The target is the sulfurtransferase-like selenium metabolism protein YedF, from Planctomycetota.

Target sequence: MPPGGRSKVPTREGRKMRTVLLLGHDGMGHGDAELGRRILATFFRKSVAIRDLHAVLLYNAGVRLAAEGSPVLTELRQLHDNGVDISPCATCVDHFGLRDRIAVGEIGTMDGIVDELNRAEKVITL

Starting minibinder sequence: GLEKTPLARIDLKNGRYLEVVQFEYDDDRVKIGVKFVDKNGKIKFTRNRKFKKDDPNLKELIREFVIEVLKEVEKLQ

In silico complex, binder last:
């Protein structure tokens, strides 16, 4: 009985779906700010479970998350160490005076954020 | 996480090293990560950069990127 031909079993389970995370705020949700910061930290600790996460795109107050003193800096560094882009928008970084204090990722542009959004198959907005 | 391929380890003084890793990124690009690791195995920082897969100078561009990180490490000492 010959082998049934050469099987091309995918090395990854299921279809890959290019996923990006978009944050325009340094908390999760509207309402209580302290709670929003706390649940955002929990979210990032669980973010390694997000399949095919390619980038965390930060704009407006969200750029603070990538700066020195951010309560989620450890979690963002872990994502970045695993190849996830952490991309704070340059215009926003400059607005908050954070250029010399970005501690993870690479400062990007709004053009780059739009390009990543255009390429994404799934966008998670917090 | 992205699928990753180890490319190199560059040993430095006092048990420290750089770890060079390739990540899949998209159809056209590859991402190269360079991690600076201390003597205790703790990652001190990582630098990532994307390159076109079909760039005829890809190997040289990656080498230049790794050298940039080595120079950054030298400034920390």
């Amino acid at each position: 009985m010959p082998p049934g031909g050469r099987s091309k079993v995918p090395t990854r389970e299921g279809r890959k779906m290019r996923t990006v995370l978009l944050l325009g705020h340094d908390g999760m949700g509207h309402g209580d700010a302290e709670l929003g910061r706390r649940i955002l930290a929990t979210f990032f600790r669980k973010s390694v479970a997000i399949r095919d996460l390619h980038a965390v795109l930060l704009y407006n107050a969200g750029v603070r998350l990538a700066a020195e003193g951010s309560p989620v800096l450890t979690e963002l560094r872990q994502l970045h160490d695993n190849g996830v882009d952490i991309s704070p928008c340059a215009t926003c970084v400059d607005h908050f005076g954070l250029r010399d204090r970005i501690a993870v990722g690479e400062i990007g542009t709004m053009d780059g954020i739009v390009d990543e959004l255009n390429r994404a198959e799934k966008v998670i907005t917090l | 996480g992205l699928e990753k391929t180890p490319l190199a380890r560059i040993d430095l003084k006092n048990g420290r090293y750089l770890e060079v890793v390739q990540f899949e990124y998209d159809d056209d690009r590859v991402k190269i990560g360079v991690k600076f690791v201390d003597k205790n195995g703790k990652i001190k920082f990582t630098r990532n950069r994307k390159f076109k897969k079909d760039d005829p100078n890809l190997k040289e561009l990656i080498r230049e990127f790794v050298i940039e990180v080595l120079k950054e490490v030298e400034k920390l000492q």

All structures and binding effects described here are computed, not measured in a laboratory.

## Variant 1

Problem: Is complex formation predicted to be favoured or disfavoured by the binder mutations P6->L + K35->H?

Solution: Favoured, and this variant becomes the current lead. On strand 3, K35 only grazes target D81, whereas H35 hydrogen-bonds to its backbone. Position 6, on strand 1, has no lasting target contact either way. Binder D28 also gains a salt bridge to target R119. These new contacts may help, but neither mutation can be credited alone.

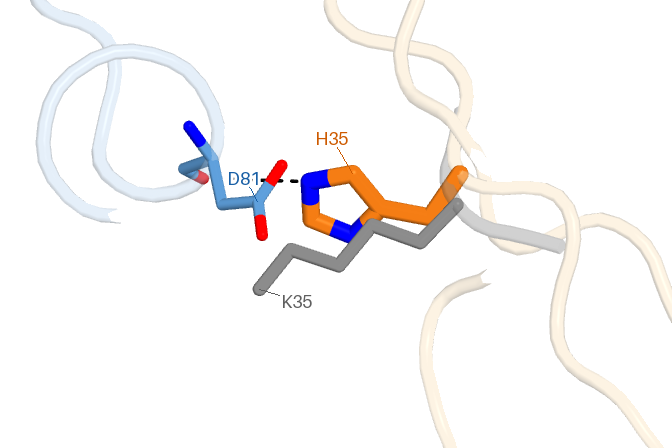
K35->H beside target D81, with the old side chain gray, the new one orange and the target blue. Each close-up shows one of several predicted models, with close polar atoms joined by dashes; the text counts only contacts that most of the models share.

## Variant 2

Problem: True or false: F23->L + N48->H strengthens predicted binding.

Solution: False; predicted binding is essentially unchanged, and the current lead stays. On strand 2, F23 rests against target N82 and G83, while the smaller leucine reaches only G83. On strand 4, H48 trades a hydrogen bond to the target H80 side chain for one to D85, and adds packing against G83 and V84. Gains and losses may cancel.

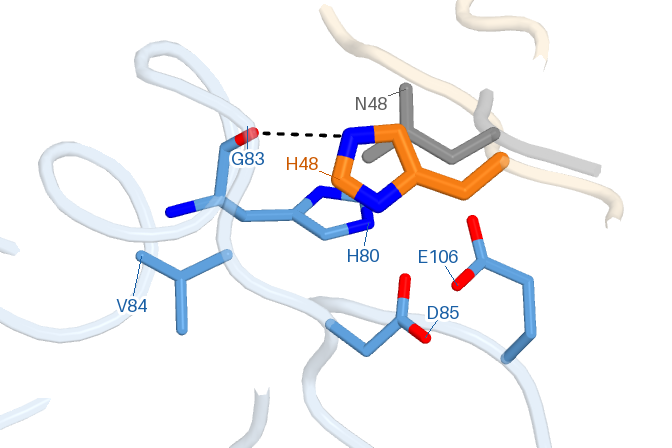
N48->H with target H80, G83, V84, D85 and E106.

## Variant 3

Problem: What does F23->L + R29->H do to the binder's predicted affinity?

Solution: It lowers it sharply, and no reliable bound arrangement emerges. In the current lead, R29 on strand 3 forms salt bridges with target D115 and E116, despite lying near the positive R18 and R119. Histidine is shorter and mostly neutral. Since F23->L is tolerated in variant 2, suspicion falls on R29->H or the combination.

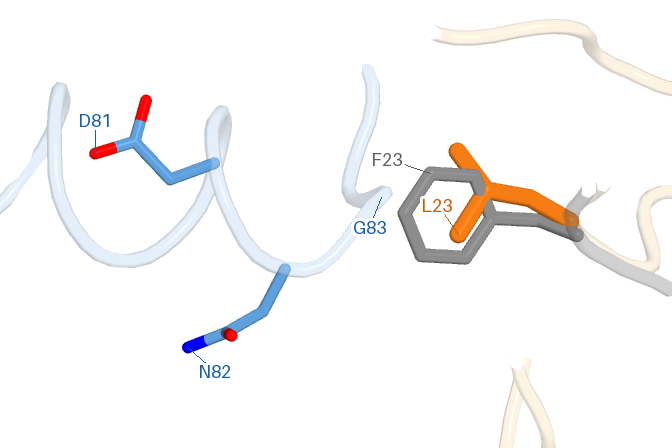
F23->L, overlaid on the current lead's pose, with target D81, N82 and G83.

## Variant 4

Problem: Does H35->K + N48->Q favour or disfavour the modelled complex?

Solution: It disfavours it. K35 keeps the hydrogen bond to the target D81 backbone, so that bond does not require histidine. Q48 still touches target H80 but loses the bonds to its side chain and to E106. Glutamine's extra methylene may misplace the amide. Binder D26 and D28 also lose salt bridges to target R18 and R119, respectively.

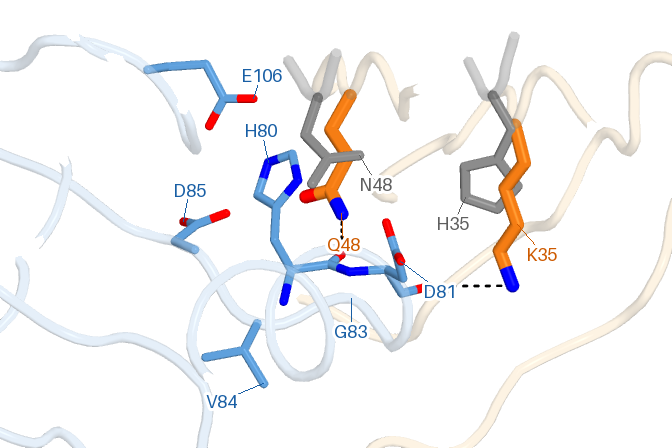
H35->K + N48->Q with target H80, D81, G83 and E106.

## Variant 5

Problem: True or false: K31->D + I43->T is expected to strengthen binding.

Solution: False; predicted binding gets much weaker, and the binder cannot be placed with confidence. K31, on strand 3, normally bonds to the target G83 backbone and pairs with D85, which an aspartate would probably repel. Threonine also offers less nonpolar surface where loop residue I43 leans on target D81. Either change could contribute.

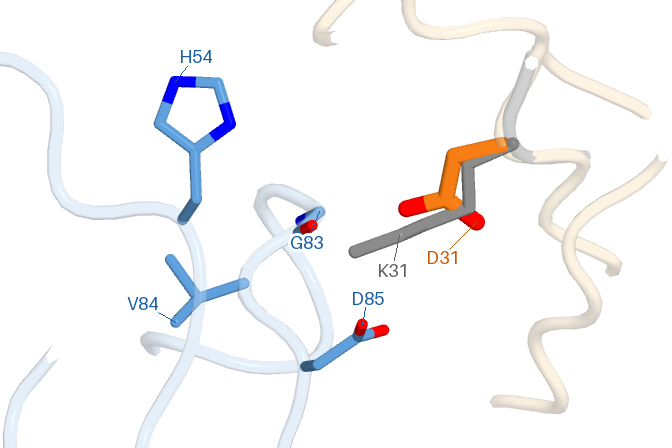
K31->D, overlaid on the current lead's pose, with target H54, G83, V84 and D85.

## Variant 6

Problem: What does F23->V + D28->E do to computed affinity?

Solution: It lowers it. V23 keeps contact with target G83 but loses N82, while E28, in a loop, preserves the salt bridge to target R119. Binder D26, K31 and H35 each lose a contact too. A short, branched valine may support this surface less well than the broad phenyl ring, though its effect is not isolated.

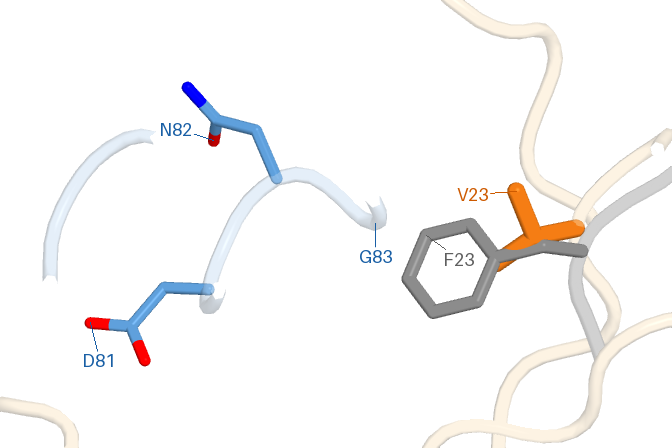
F23->V with target D81, N82 and G83.

## Variant 7

Problem: Is predicted complex formation favoured or disfavoured by K31->R + N48->S?

Solution: Disfavoured. R31 retains the bond to the target G83 backbone and reaches H80, but lacks lysine's salt bridge to D85. The small S48 bonds to target H80 without packing against it, and its backbone bond moves from E106 to G105. The binder shifts, suggesting that conserving charge and polarity is not enough to preserve the fit.

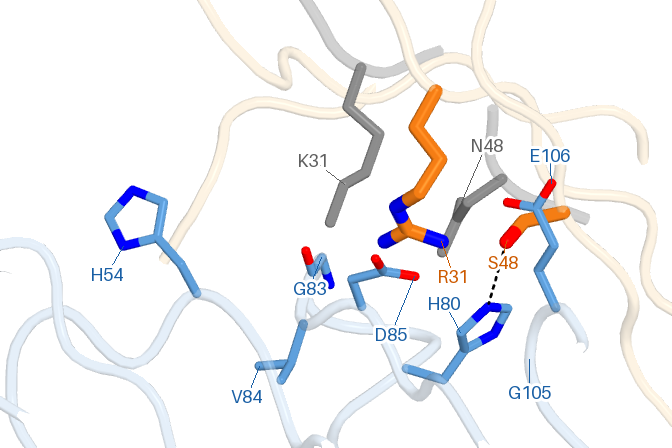
K31->R + N48->S with target H80, G83, D85, G105 and E106.

## Variant 8

Problem: True or false: K31->A + I43->L strengthens modelled binding.

Solution: False; modelled binding is far weaker, with no dependable bound structure. Alanine cannot supply lysine's hydrogen bond to target G83 or its salt bridge to D85, whereas leucine keeps position 43 hydrophobic. Losing K31 is the likelier cause, although both this variant and variant 5 also alter I43.

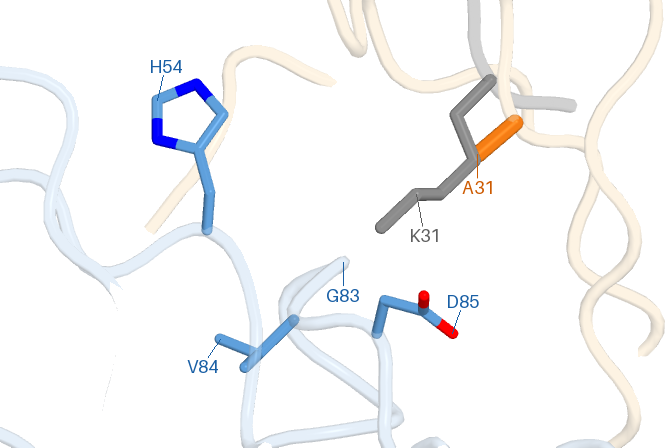
K31->A with target H54, G83, V84 and D85.

## Variant 9

Problem: What does E24->V + F45->M do to predicted affinity?

Solution: It raises it, and both mutations join the current lead. Neither loop position 24 nor position 45 on strand 4 touches the target consistently, in the preceding lead or in this variant. The contacts do not explain the gain.

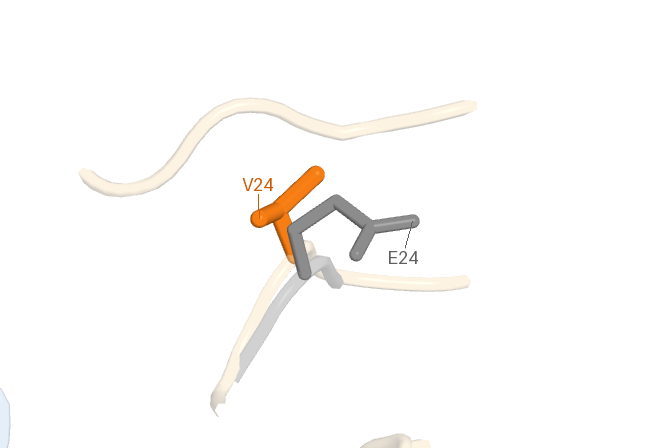
E24->V, with no target residue near enough to show.

## Variant 10

Problem: Is complex formation expected to be favoured or disfavoured by G1->Q + N48->L?

Solution: Strongly favoured, making this the current lead. Q1 adds packing against target N82, where the terminal glycine has no stable contact. L48 gives up asparagine's hydrogen bonds to target H80, nestles against H80 and G83, and keeps the backbone bond to E106. A histidine ring and an exposed glycine plausibly suit a nonpolar partner, though the two mutations cannot be separated. Elsewhere, binder D27 gains salt bridges to target R18 and R119, while binder Y25 loses its backbone bonds to target R18 and H54.

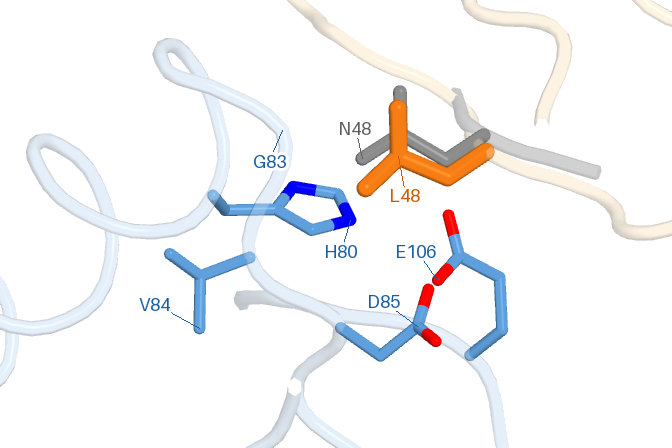
N48->L with target H80, G83, V84, D85 and E106.

## Variant 11

Problem: True or false: D28->E + R29->E is predicted to tighten binding.

Solution: False; predicted binding weakens. E29 turns a like-charge encounter with target R119 into a salt bridge, but forfeits the bridges to D115 and E116. E28 loses its hold on target R119, and binder D27 loses both of its bridges. One new charge pair apparently cannot replace those lost.

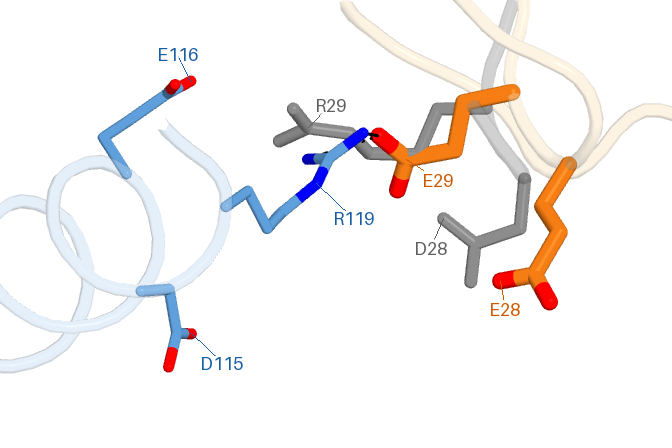
D28->E + R29->E with target D115, E116 and R119.

## Variant 12

Problem: How does D27->P + R29->E affect modelled affinity?

Solution: It lowers it. E29 pairs with target R18 and R119 and hydrogen-bonds to H54, again at the expense of D115 and E116. Proline removes the contacts of loop residue D27 with those same arginines and restricts the backbone. An acid at 27 with a base at 29 seems to match this mixed-charge patch better.

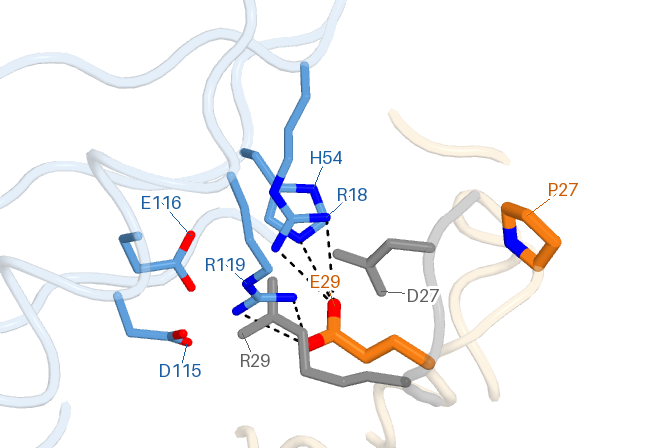
D27->P + R29->E with target R18, H54, D115, E116 and R119.

## Variant 13

Problem: Does Q1->I + R29->K favour or disfavour the computed complex?

Solution: It disfavours it. I1 merely brushes target N82, where glutamine packs. K29 remains near the like charge of target R119 without bridging to D115 and E116, and binder D27 loses its bridges too. Arginine's longer reach and broad guanidinium group may matter as well as its charge.

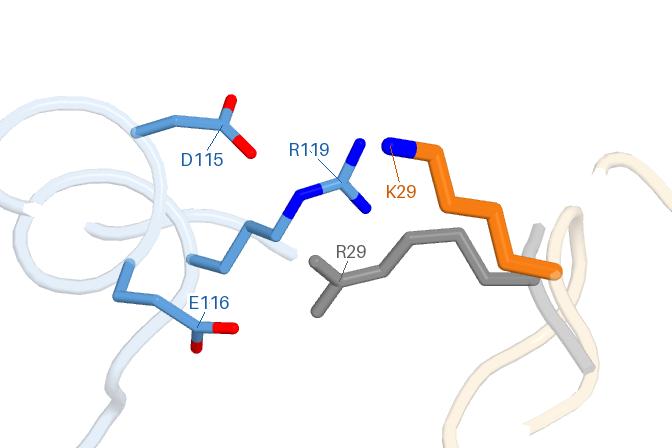
R29->K with target D115, E116 and R119.

## Variant 14

Problem: True or false: F23->S + D27->Q improves predicted binding.

Solution: False; it becomes much weaker, and the prediction settles on no trustworthy placement. Serine lacks the ring that covers target N82 and G83, and neutral glutamine cannot form salt bridges with target R18 and R119. Weakening two parts of the interface at once could explain the size of the drop.

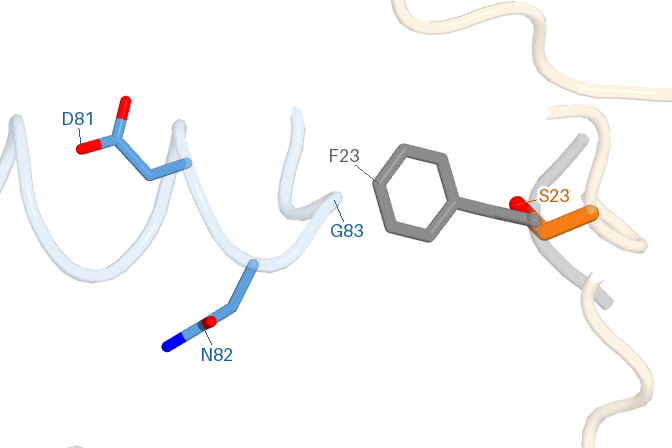
F23->S, overlaid on the current lead's pose, with target D81, N82 and G83.

## Variant 15

Problem: What does R47->V + L48->Y do to expected affinity?

Solution: It lowers it greatly. On strand 4, V47 loses arginine's glancing contacts with target H80, G105 and E106. Y48 still lies against target H80 and G83 and adds hydrogen bonds to their backbones, but the bond to E106 disappears, as do binder D27's salt bridges. The bulky ring may fit less well than leucine.

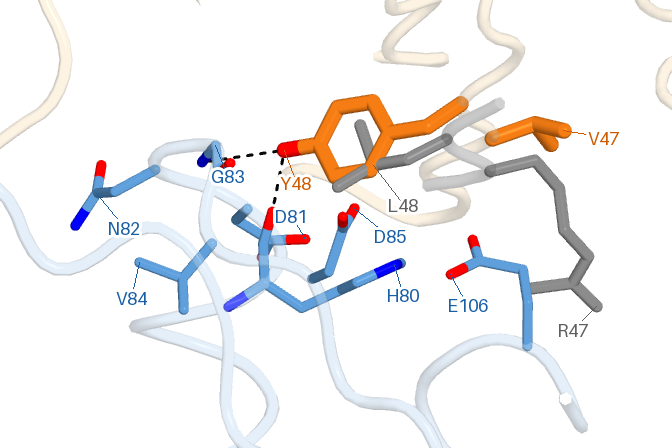
R47->V + L48->Y with target H80, G83, E106 and neighbouring residues.

## Variant 16

Problem: Is modelled complex formation favoured or disfavoured by L2->P + L48->A?

Solution: Strongly disfavoured, leaving the binding arrangement uncertain. In the current lead, L2 in the N-terminal loop covers target H54 and G83, and binder L48 covers target H80 and G83. Both replacements have less reach, so they probably strip nonpolar packing from around that glycine.

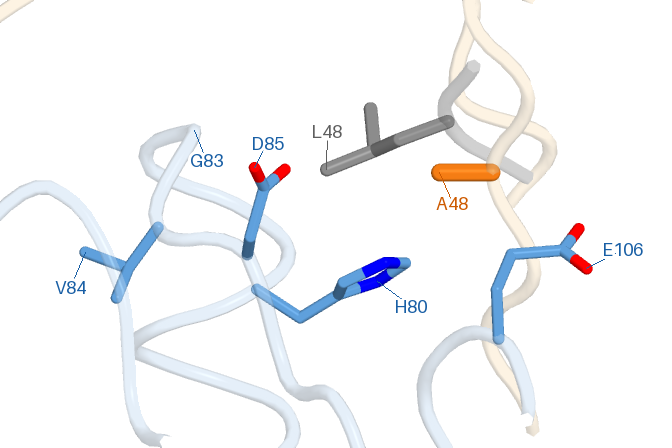
L48->A with target H80, G83, V84, D85 and E106.

## Variant 17

Problem: True or false: L2->P + R29->E strengthens computed binding.

Solution: False; computed binding gets weaker. P2 leaves target H54 and G83 and only skims N82. E29 again exchanges target D115 and E116 for R18 and R119, apparently a poor trade. Since a complex is still modelled with P2 present, L48->A probably contributes to the larger loss in variant 16.

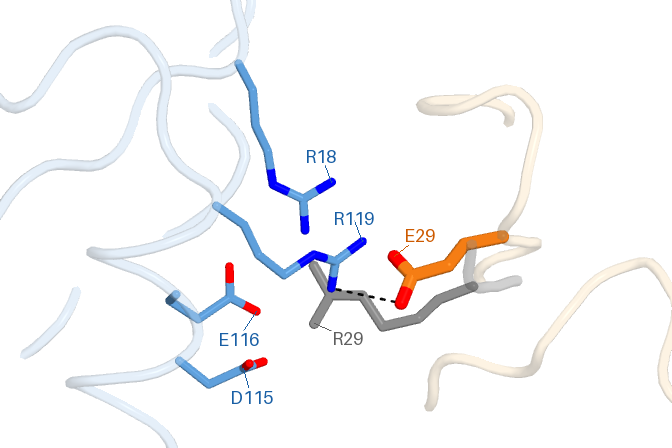
R29->E with target R18, D115, E116 and R119.

## Variant 18

Problem: What does R47->Q + L48->Q do to predicted affinity?

Solution: It lowers it sharply. Position 47 remains marginal to the interface. Q48 keeps contact with target G83 and E106, but replaces packing against H80 with a hydrogen bond to its backbone. Binder D27's salt bridges also vanish. The new bond may not repay the cost of removing water from an amide, although losing R47, as in variant 15, could also matter.

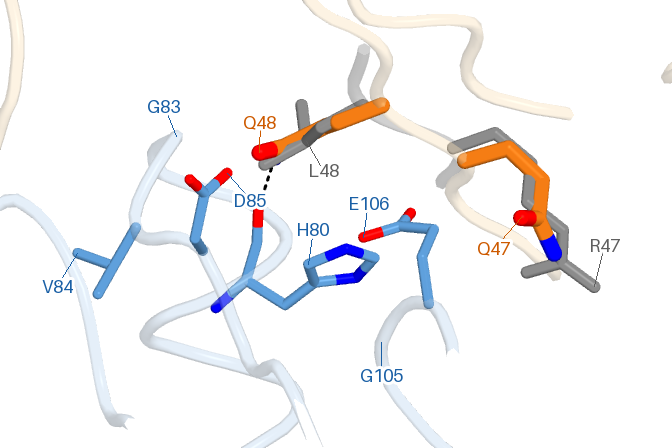
R47->Q + L48->Q with target H80, G83, G105 and E106.

## What this target wants

The best design overall is variant 10, which carries G1->Q + P6->L + E24->V + K35->H + F45->M + N48->L. It is predicted to bind far better than the start, with a confidently modelled interface.

Final sequence: QLEKTLLARIDLKNGRYLEVVQFVYDDDRVKIGVHFVDKNGKIKMTRLRKFKKDDPNLKELIREFVIEVLKEVEKLQ

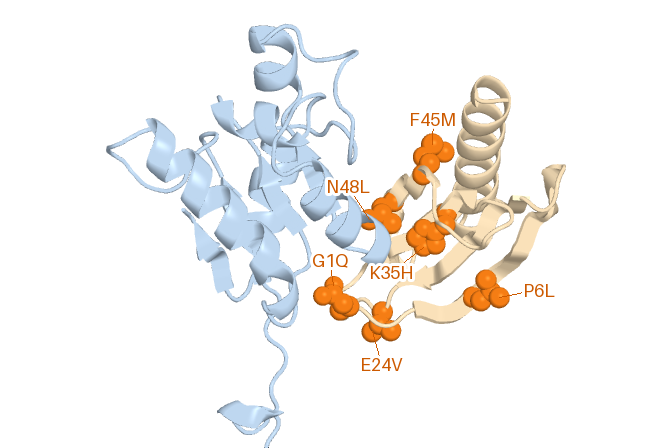
The final complex, with the target pale blue, the binder pale orange and side chains that differ from the start as orange spheres.

The predictions favour substantial nonpolar side chains around target H54, H80, N82 and G83, supplied by binder L2, F23 and L48. Binder Q1 adds contact with target N82, while binder H35, I43 and T46 surround target D81.

They also favour precisely placed charges: lysine at 31 for target D85 and the G83 backbone, aspartates at 26 to 28 for target R18 and R119, and arginine at 29 for target D115 and E116.

Designs fare worse in the predictions when they replace K31 or R29, neutralise D27, put proline at 2, shrink F23 to valine or serine, or carry alanine, serine, glutamine or tyrosine at 48. Because every mutation comes paired with another, these preferences for single positions remain inferences.